User: The target is the plasmid mobilization relaxosome protein MobC from Desulfovibrionaceae.

Target sequence: MKDKREIFRLDEELATCLKERANEKGQNKSALIRDLVKSGLYDLDEPAIEQLKLIFKTLLELKLGFSQIGGNLNQIAYHLNSEGKLVPAELQENHKELQELFAETVGSVDEAFREIRKLI

Starting minibinder: MIFKLAKVFIKYLRELAEFDPEMAEVALEIAEEVEEEVEEEEEEEKEKGKSSLEILITFKPVFLRAFRRIFRFIRRR

Co-folded model of the target and the binder:
Amino acid sequence: MKDKREIFRLDEELATCLKERANEKGQNKSALIRDLVKSGLYDLDEPAIEQLKLIFKTLLELKLGFSQIGGNLNQIAYHLNSEGKLVPAELQENHKELQELFAETVGSVDEAFREIRKLI
Amino acid sequence: MIFKLAKVFIKYLRELAEFDPEMAEVALEIAEEVEEEVEEEEEEEKEKGKSSLEILITFKPVFLRAFRRIFRFIRRR
Repeated sequence: MKDKREIFRLDEELATCLKERANEKGQNKSALIRDLVKSGLYDLDEPAIEQLKLIFKTLLELKLGFSQIGGNLNQIAYHLNSEGKLVPAELQENHKELQELFAETVGSVDEAFREIRKLI
Repeated sequence: MIFKLAKVFIKYLRELAEFDPEMAEVALEIAEEVEEEVEEEEEEEKEKGKSSLEILITFKPVFLRAFRRIFRFIRRR
């Protein structure tokens, strides 16, 4: 495998900064330059983009999972009502509160999902 | 927010157990398991400062297992 070689000139101050920055990161200068060029050409470095993609997938899975749980709660309500029993007011109120909390959870996850989408 | 959700779910299960005697054993077992998870996760949050996302990831399977057990019981009736 053959890499392309590029040659360019840096002033003394920039060359010194590059050397110092590479030493701080434990990289050689060539590796640091490649990272900086990628970041500048693609607006974000590859590790950050991959991490954001993983967070994005995780948020989608959470959204779908908690949405399914909310739907499952409705099925319990249908079961209780189908039995012809008089459901106590307190149980109905707690059921409604639980539905609202699951909906709030989905909404919070969805908001985070939209924020991550803007970055990638 | 997830701890409040879990605590309301525990209360709901206990009320369901009072209303429907046939479901009481399953509902109370689930309530106890969720309560233990809440206590464990609250302690870890204080000690380690877990993020809301980490807590949500932990509780998602807890809720899914709980509802799966309830539905298995309902459908056998």

Advisor: All structures and binding effects here are computational predictions, with no experimental measurements behind them.

User: What does Y12Q/L56N do to the binder?

Advisor: This step is computed to be strongly unfavorable. Binder Y12 lies against target L73, L91, N94, H95 and L98. Glutamine hydrogen-bonds to the L91 backbone but loses L73 and H95. Binder N56 still meets target L62 and F66, probably a poor setting for a polar amide. The starting design remains the baseline.

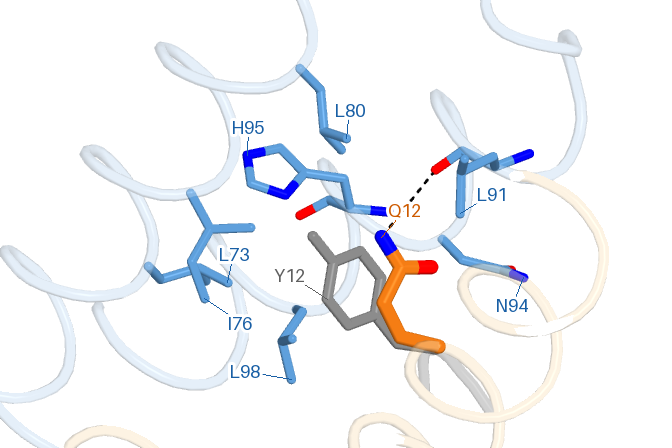
Y12Q is shown near target L73, L91, N94, H95 and L98, with the old side chain gray, the new one orange and target residues blue. Dashes in these pictures mark polar contacts in a single prediction; the discussion ignores those that don't recur across predictions.

User: What about L5W/K11S/F19L/F71T?

Advisor: The combination is computed to be unfavorable and is dropped. Binder W5 adds contacts with target F66 and T105, and S11 hydrogen-bonds to target N94. However, binder L19 loses target L86 and L91, and T71 loses target I76. Giving up these aromatic rings may cost more than the additions return.

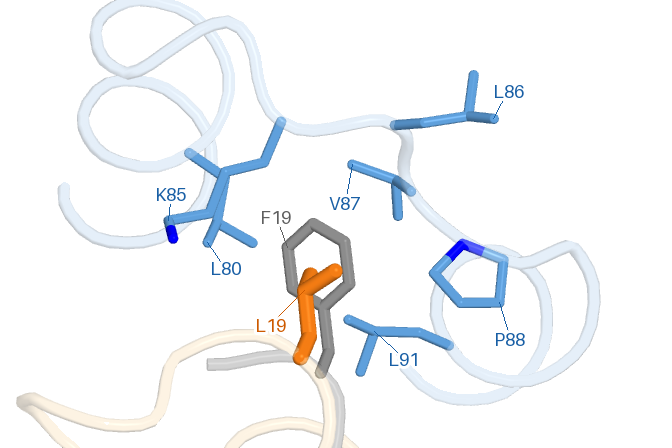
F19L is shown beside target L80, K85, L86, V87, P88 and L91.

User: How does Y12E/E15L/F19Y/K60R compare?

Advisor: It is computed to be neutral, so the baseline stays. Binder E12 hydrogen-bonds to target N94 and H95 but loses L73 and L91. Binder L15 removes a negative charge near target E90, and Y19 hydrogen-bonds to the target's L86 backbone. Binder R60 bonds to the backbone of target E61 but leaves F66. Gains and losses may cancel.

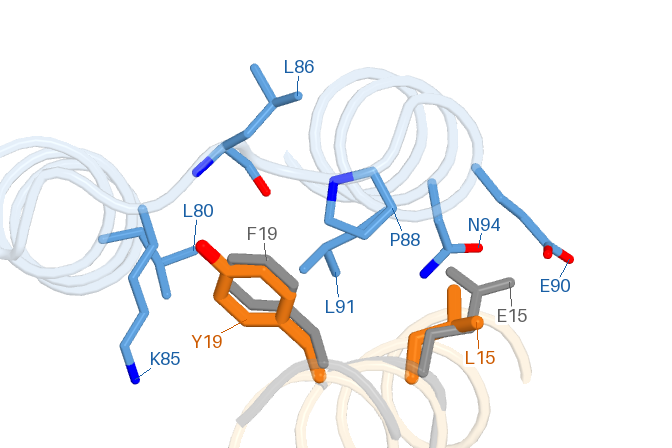
F19Y and E15L appear with target L80, K85, L86, P88, E90, L91 and N94.

User: And F63Y/F67R, in the binder's third helix?

Advisor: That pair is computed to be unfavorable and is not kept. Binder Y63 retains the contacts with target F66, I69 and F102. Binder R67 gains target Q68 but loses L73 and I76, hydrophobic residues that probably suit a ring better than a charged side chain.

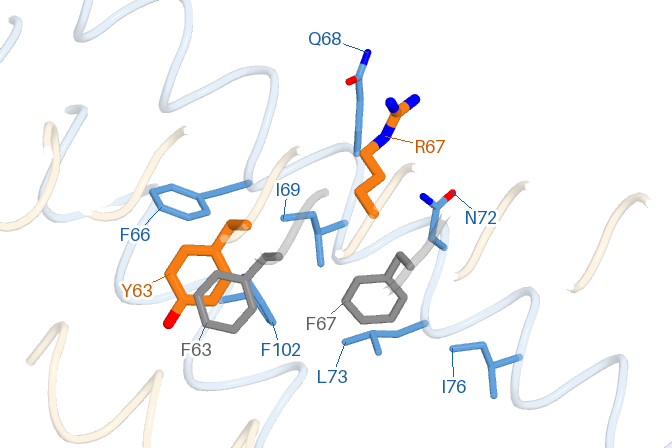
F67R and F63Y are drawn among target F66, Q68, I69, N72, L73, I76 and F102.

User: What happens with E15L/I74W?

Advisor: These replacements are computed to be favorable and enter the baseline. Binder E15 sat near the like-charged target E90. Leucine gives up a hydrogen bond to target N94 but removes that likely repulsion and reaches L91, while binder K11 forms a salt bridge with E90. Binder W74 adds contact with target I76 and a hydrogen bond to H79.

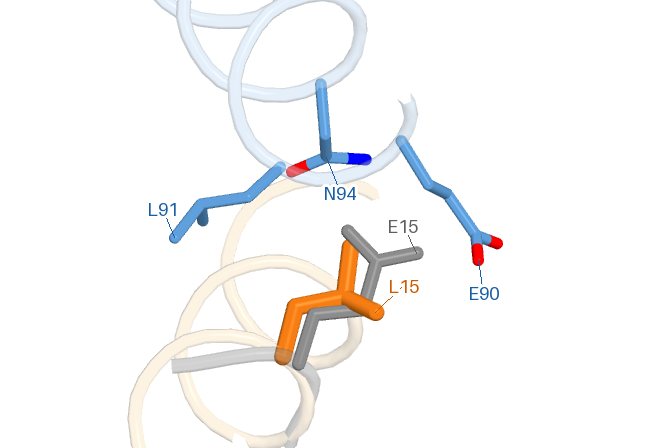
E15L is shown with target E90, L91 and N94.

User: What comes of L16A/F19I/L53Q/I70V?

Advisor: The result is computed to be strongly unfavorable, with no reliable bound arrangement, and is discarded. In the baseline, binder F19 covers target L80, K85, V87, P88 and L91, whereas binder L16 and L53 only graze the target and I70 makes no stable contact. Losing the ring is a plausible cause, though unproven.

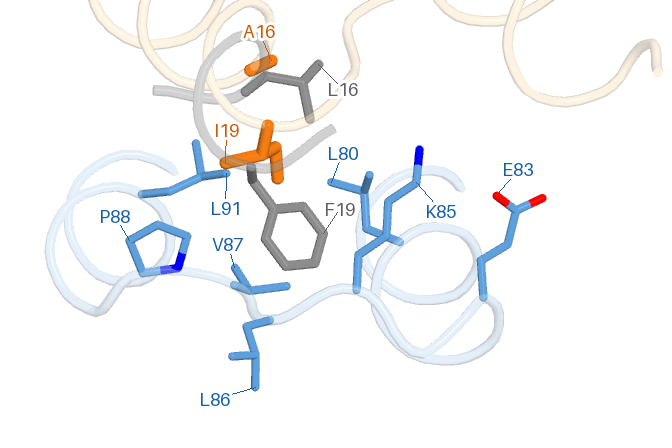
F19I and L16A appear near target L80, K85, V87, P88 and L91.

User: Does E54S/W74I change anything?

Advisor: It is computed to be neutral, and the baseline keeps E54 and W74. Binder position 54 has no lasting target contact either way. Binder I74 still touches target H79 but loses the hydrogen bond and I76, which binder I70 picks up. This suggests that E15L supplied most of the earlier gain.

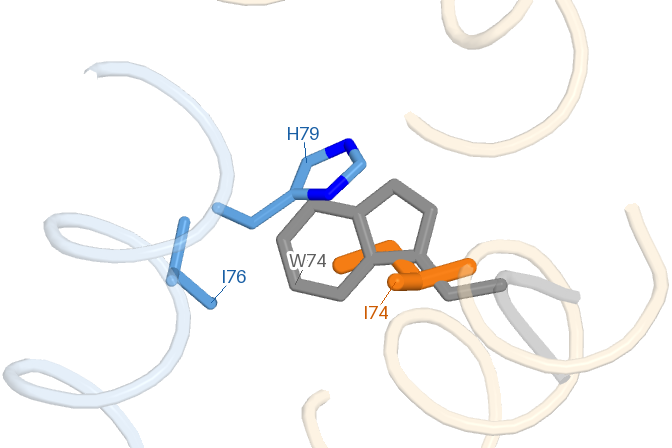
W74I is shown beside target I76 and H79.

User: How about M1G/V8F/Y12E/I57T?

Advisor: This set is computed to be favorable and becomes the baseline. Binder E12 loses target I76 but keeps contact with L91, H95 and L98, hydrogen-bonding to N94 and to both the side chain and backbone of H95. Binder F8 lies against target E97 and L101, its backbone bonding to N94. Binder G1 gives up target E104 and T105, and T57 only brushes target T58 and L62. The hydrogen bonds may help, but no replacement is isolated.

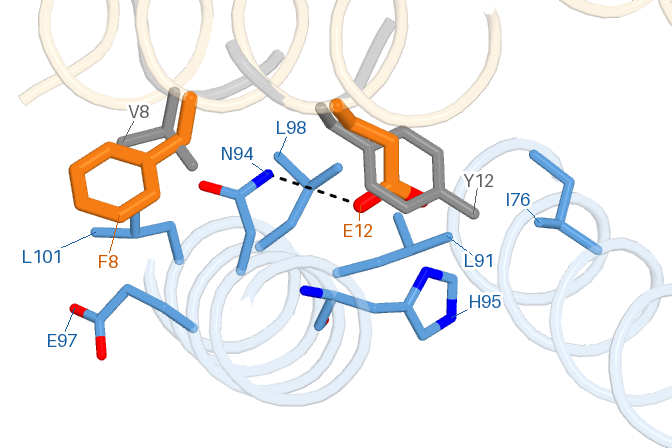
Y12E and V8F are drawn with target L91, N94, H95, E97, L98 and L101.

User: What is the effect of E12N/F71M?

Advisor: The pair is computed to be strongly unfavorable and is set aside, as no dependable pose emerges. Asparagine is shorter than glutamate and uncharged, so it may not sustain the bonds to target N94 and H95. Methionine also removes the binder ring that lay against target N72, Q75 and I76.

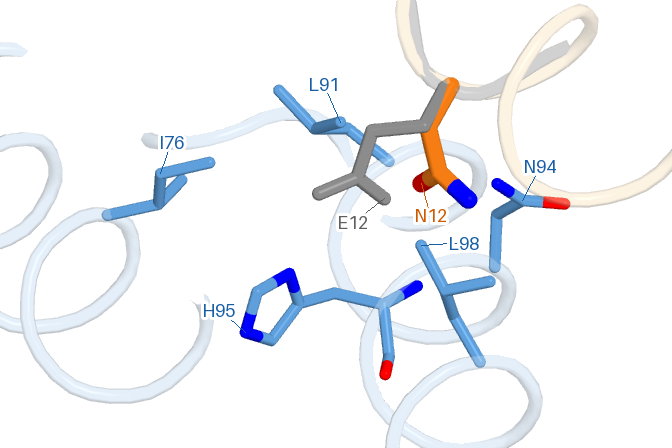
E12N is laid onto the baseline's pose near target L91, N94, H95 and L98.

User: And L53I/W74K?

Advisor: This step is computed to be unfavorable, leaving the baseline unchanged. Binder L53 touches target T58, L59 and L62, but isoleucine, which branches closer to the backbone, reaches only L59. Binder K74 keeps target H79 and loses I76. Since position 74 tolerated isoleucine, the cost may come from lysine's charge or the thinner packing at 53.

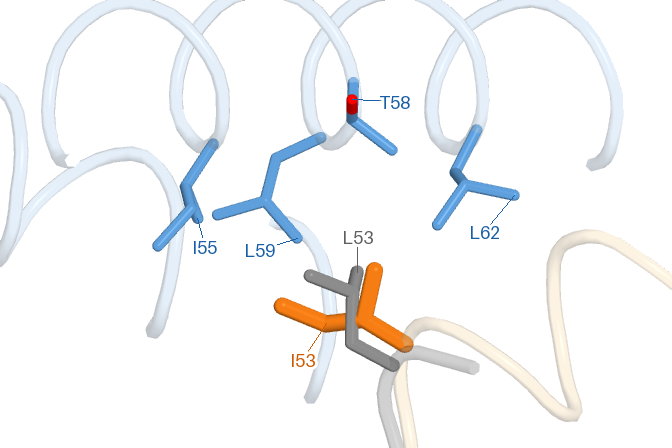
L53I is shown with target I55, T58, L59 and L62.

User: What does F9R/E12N give?

Advisor: It is computed to be strongly unfavorable, yields no trustworthy pose, and is dropped. Arginine puts a charge where binder F9 met the hydrophobic target L98. E12N has now appeared in two such outcomes, which casts suspicion on it, although it was never alone.

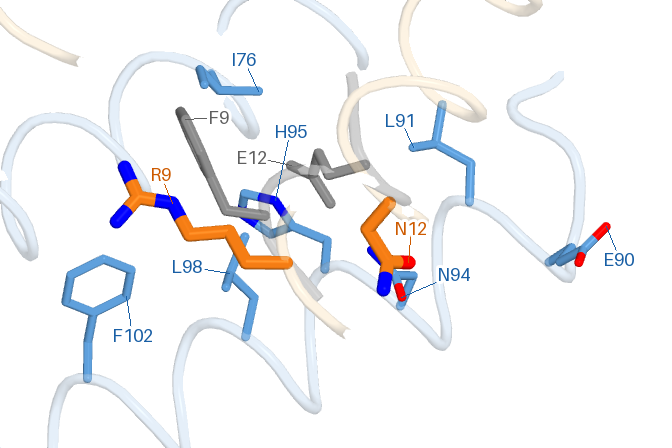
E12N and F9R are laid onto the baseline's pose near target N94, H95, L98 and F102.

User: How does L5F/L16A fare?

Advisor: It is computed to be unfavorable and is not adopted. Binder F5 adds target L73 and L98 to its contacts with L101 and F102. Binder A16, however, loses target L80 and hardly reaches L91. The lost leucine packing may be responsible, or the larger ring may fit poorly despite touching more.

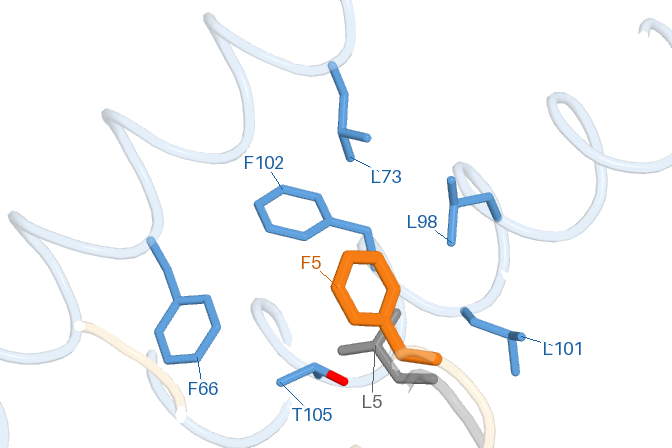
L5F is shown among target L73, L98, L101 and F102.

User: What about E12L/L15R/L53M/K60A?

Advisor: Together they are computed to be strongly unfavorable, with no credible pose, so the baseline holds. Leucine at binder position 12 has no side-chain group to hydrogen-bond with target H95, and arginine replaces the binder leucine beside target L91. Binder positions 53 and 60, both touching target L62, change too, so the cause is unresolved.

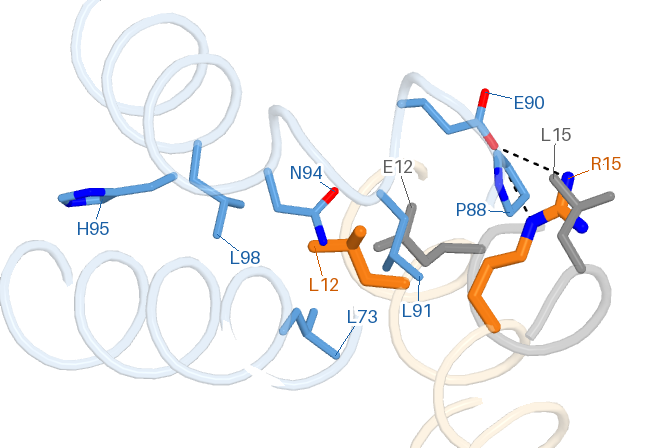
E12L and L15R appear with target E90, L91, N94, H95 and L98.

User: And L5A/F8V/E12Y/K60A?

Advisor: This combination is computed to be strongly unfavorable and is discarded. Binder Y12 keeps touching target H95 but lacks glutamate's hydrogen bonds to it, and V8 regains target L98 while losing its backbone bond to N94. Binder A5 loses target F102, and A60 loses target G65. Reversing part of an earlier favorable step may explain some of the decline.

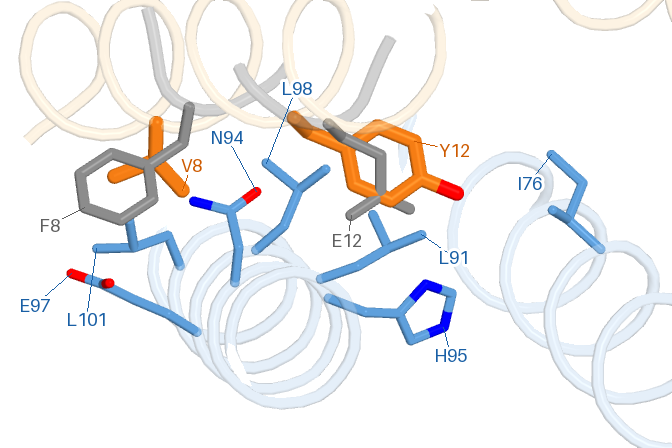
E12Y and F8V are drawn near target N94, H95, E97, L98 and L101.

User: What happens with L5A/F19Y?

Advisor: The pair is computed to be favorable and is carried into the baseline. Binder A5 keeps target F102 and releases L101. Binder Y19 preserves the ring's contacts with target L80, K85, V87, P88 and L91, and its backbone hydrogen-bonds to K85. These small differences do not clearly explain the gain. Both replacements appeared earlier in sets that brought no improvement, so context seems to matter.

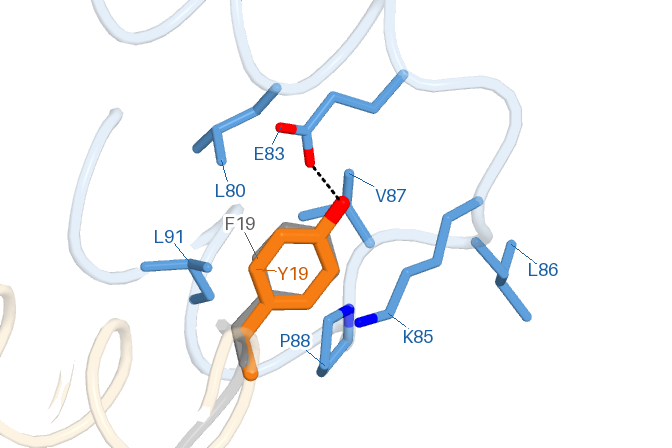
F19Y is shown beside target L80, K85, V87, P88 and L91.

User: How does E12H/L15N/L53I/K60I do?

Advisor: It is computed to be strongly unfavorable and is not kept. Binder H12 and I60 retain their predecessors' contacts. However, binder N15 only skims target E90, L91 and N94, and I53 loses target I55, T58 and L62. The salt bridge from binder K11 to target E90 also disappears, suggesting a looser fit at both ends of the interface.

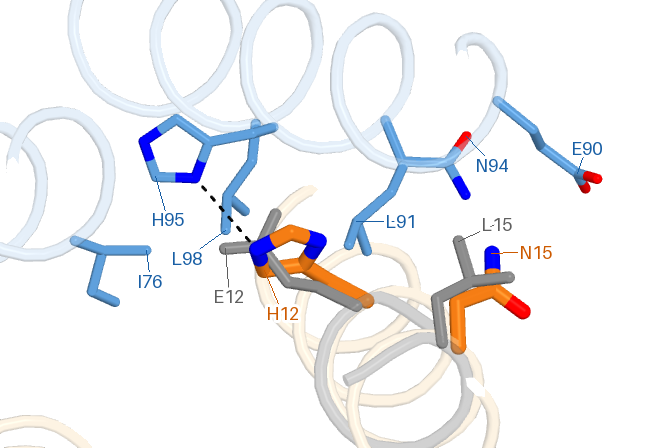
E12H and L15N appear with target E90, L91, N94, H95 and L98.

User: What does K4H/E12K do?

Advisor: This step is computed to be strongly unfavorable, with no reliable pose, and is dropped. Binder K4 rested against target L101. E12K reverses the charge of the binder residue bonded to target H95, which seems the likelier cause, though the two are not separated.

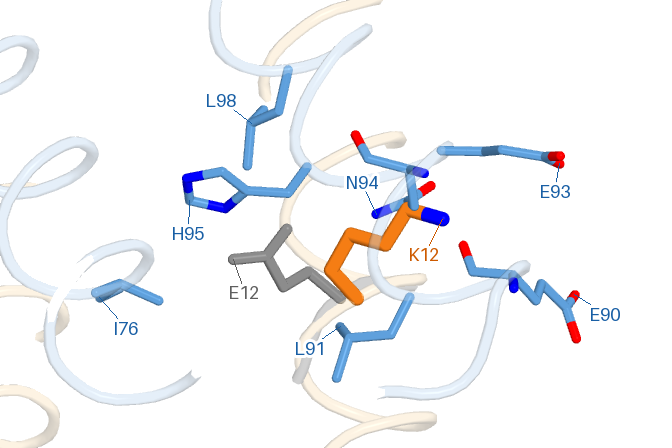
E12K is laid onto the baseline's pose near target E90, L91, N94, H95 and L98.

User: And Y19L/F71H?

Advisor: These are computed to be strongly unfavorable, again without a dependable pose, and the baseline stands. Leucine removes the binder ring that covered the target's loop from K85 to P88. Histidine puts a smaller, more polar ring where binder F71 met target I76. Either could disrupt the packing.

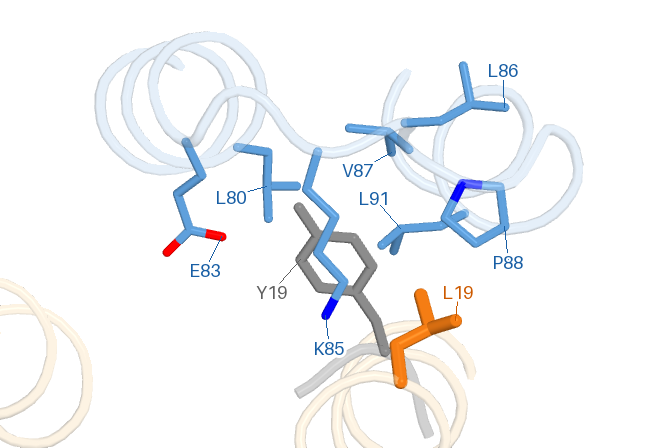
Y19L is laid onto the baseline's pose beside target L80, K85, V87, P88 and L91.

User: What comes of K11Q/L56G/T57I/F67Y?

Advisor: The set is computed to be strongly unfavorable and is not adopted. Binder Q11 loses the salt bridge to target E90, G56 scarcely contacts target L62 and F66, and Y67 loses target I69. Binder I57 regains packing against target T58 and L62, apparently too little to compensate. Glycine may also destabilize the binder's helix.

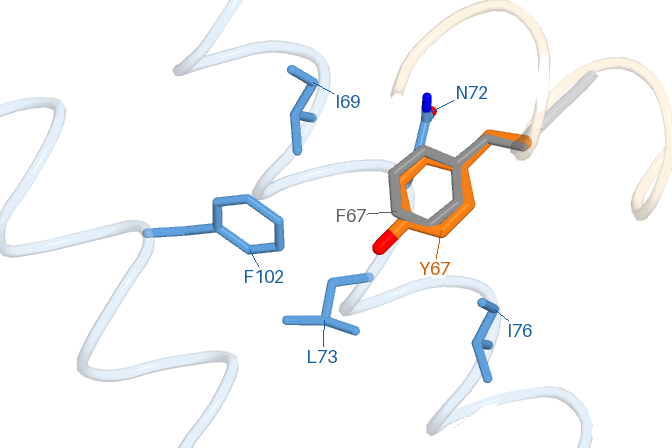
F67Y is shown among target I69, N72, L73, I76 and F102.

User: Which design is best overall?

Advisor: It is the baseline reached with L5A/F19Y, which differs from the start by M1G/L5A/V8F/Y12E/E15L/F19Y/I57T/I74W. Its changes are computed to be strongly favorable overall, and its interface is predicted with confidence.

Final sequence: GIFKAAKFFIKELRLLAEYDPEMAEVALEIAEEVEEEVEEEEEEEKEKGKSSLEILTTFKPVFLRAFRRIFRFWRRR

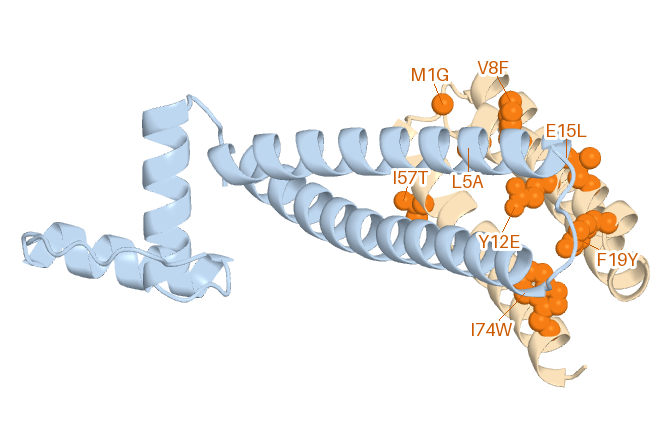
The whole final complex shows the target in pale blue and the binder in pale orange, with side chains that differ from the start as orange spheres.

User: What does this target want from a binder?

Advisor: The predictions favor a largely hydrophobic face with a few well-placed polar partners, though every step combined replacements, so individual preferences are inferences.

On the binder's first helix, they favor E12 bonding to target H95, K11 pairing with target E90, and leucine at 15 and 16 against target L91. Binder position 19 suits an aromatic ring over the target's K85 to P88 loop. Binder F8 and F9 cover target L101 and L98, while position 5 can be small.

On the third helix, they favor binder L53 and L56 against target L62, and phenylalanines at 63, 67 and 71 along the target surface from I69 to I76. Binder position 74 accepts tryptophan or isoleucine beside target H79.

The predictions argue against an acidic binder residue near target E90, replacing binder E12, removing the rings at 19, 67 or 71, and putting polar or tiny side chains in place of the contacting leucines at 15, 16 and 56.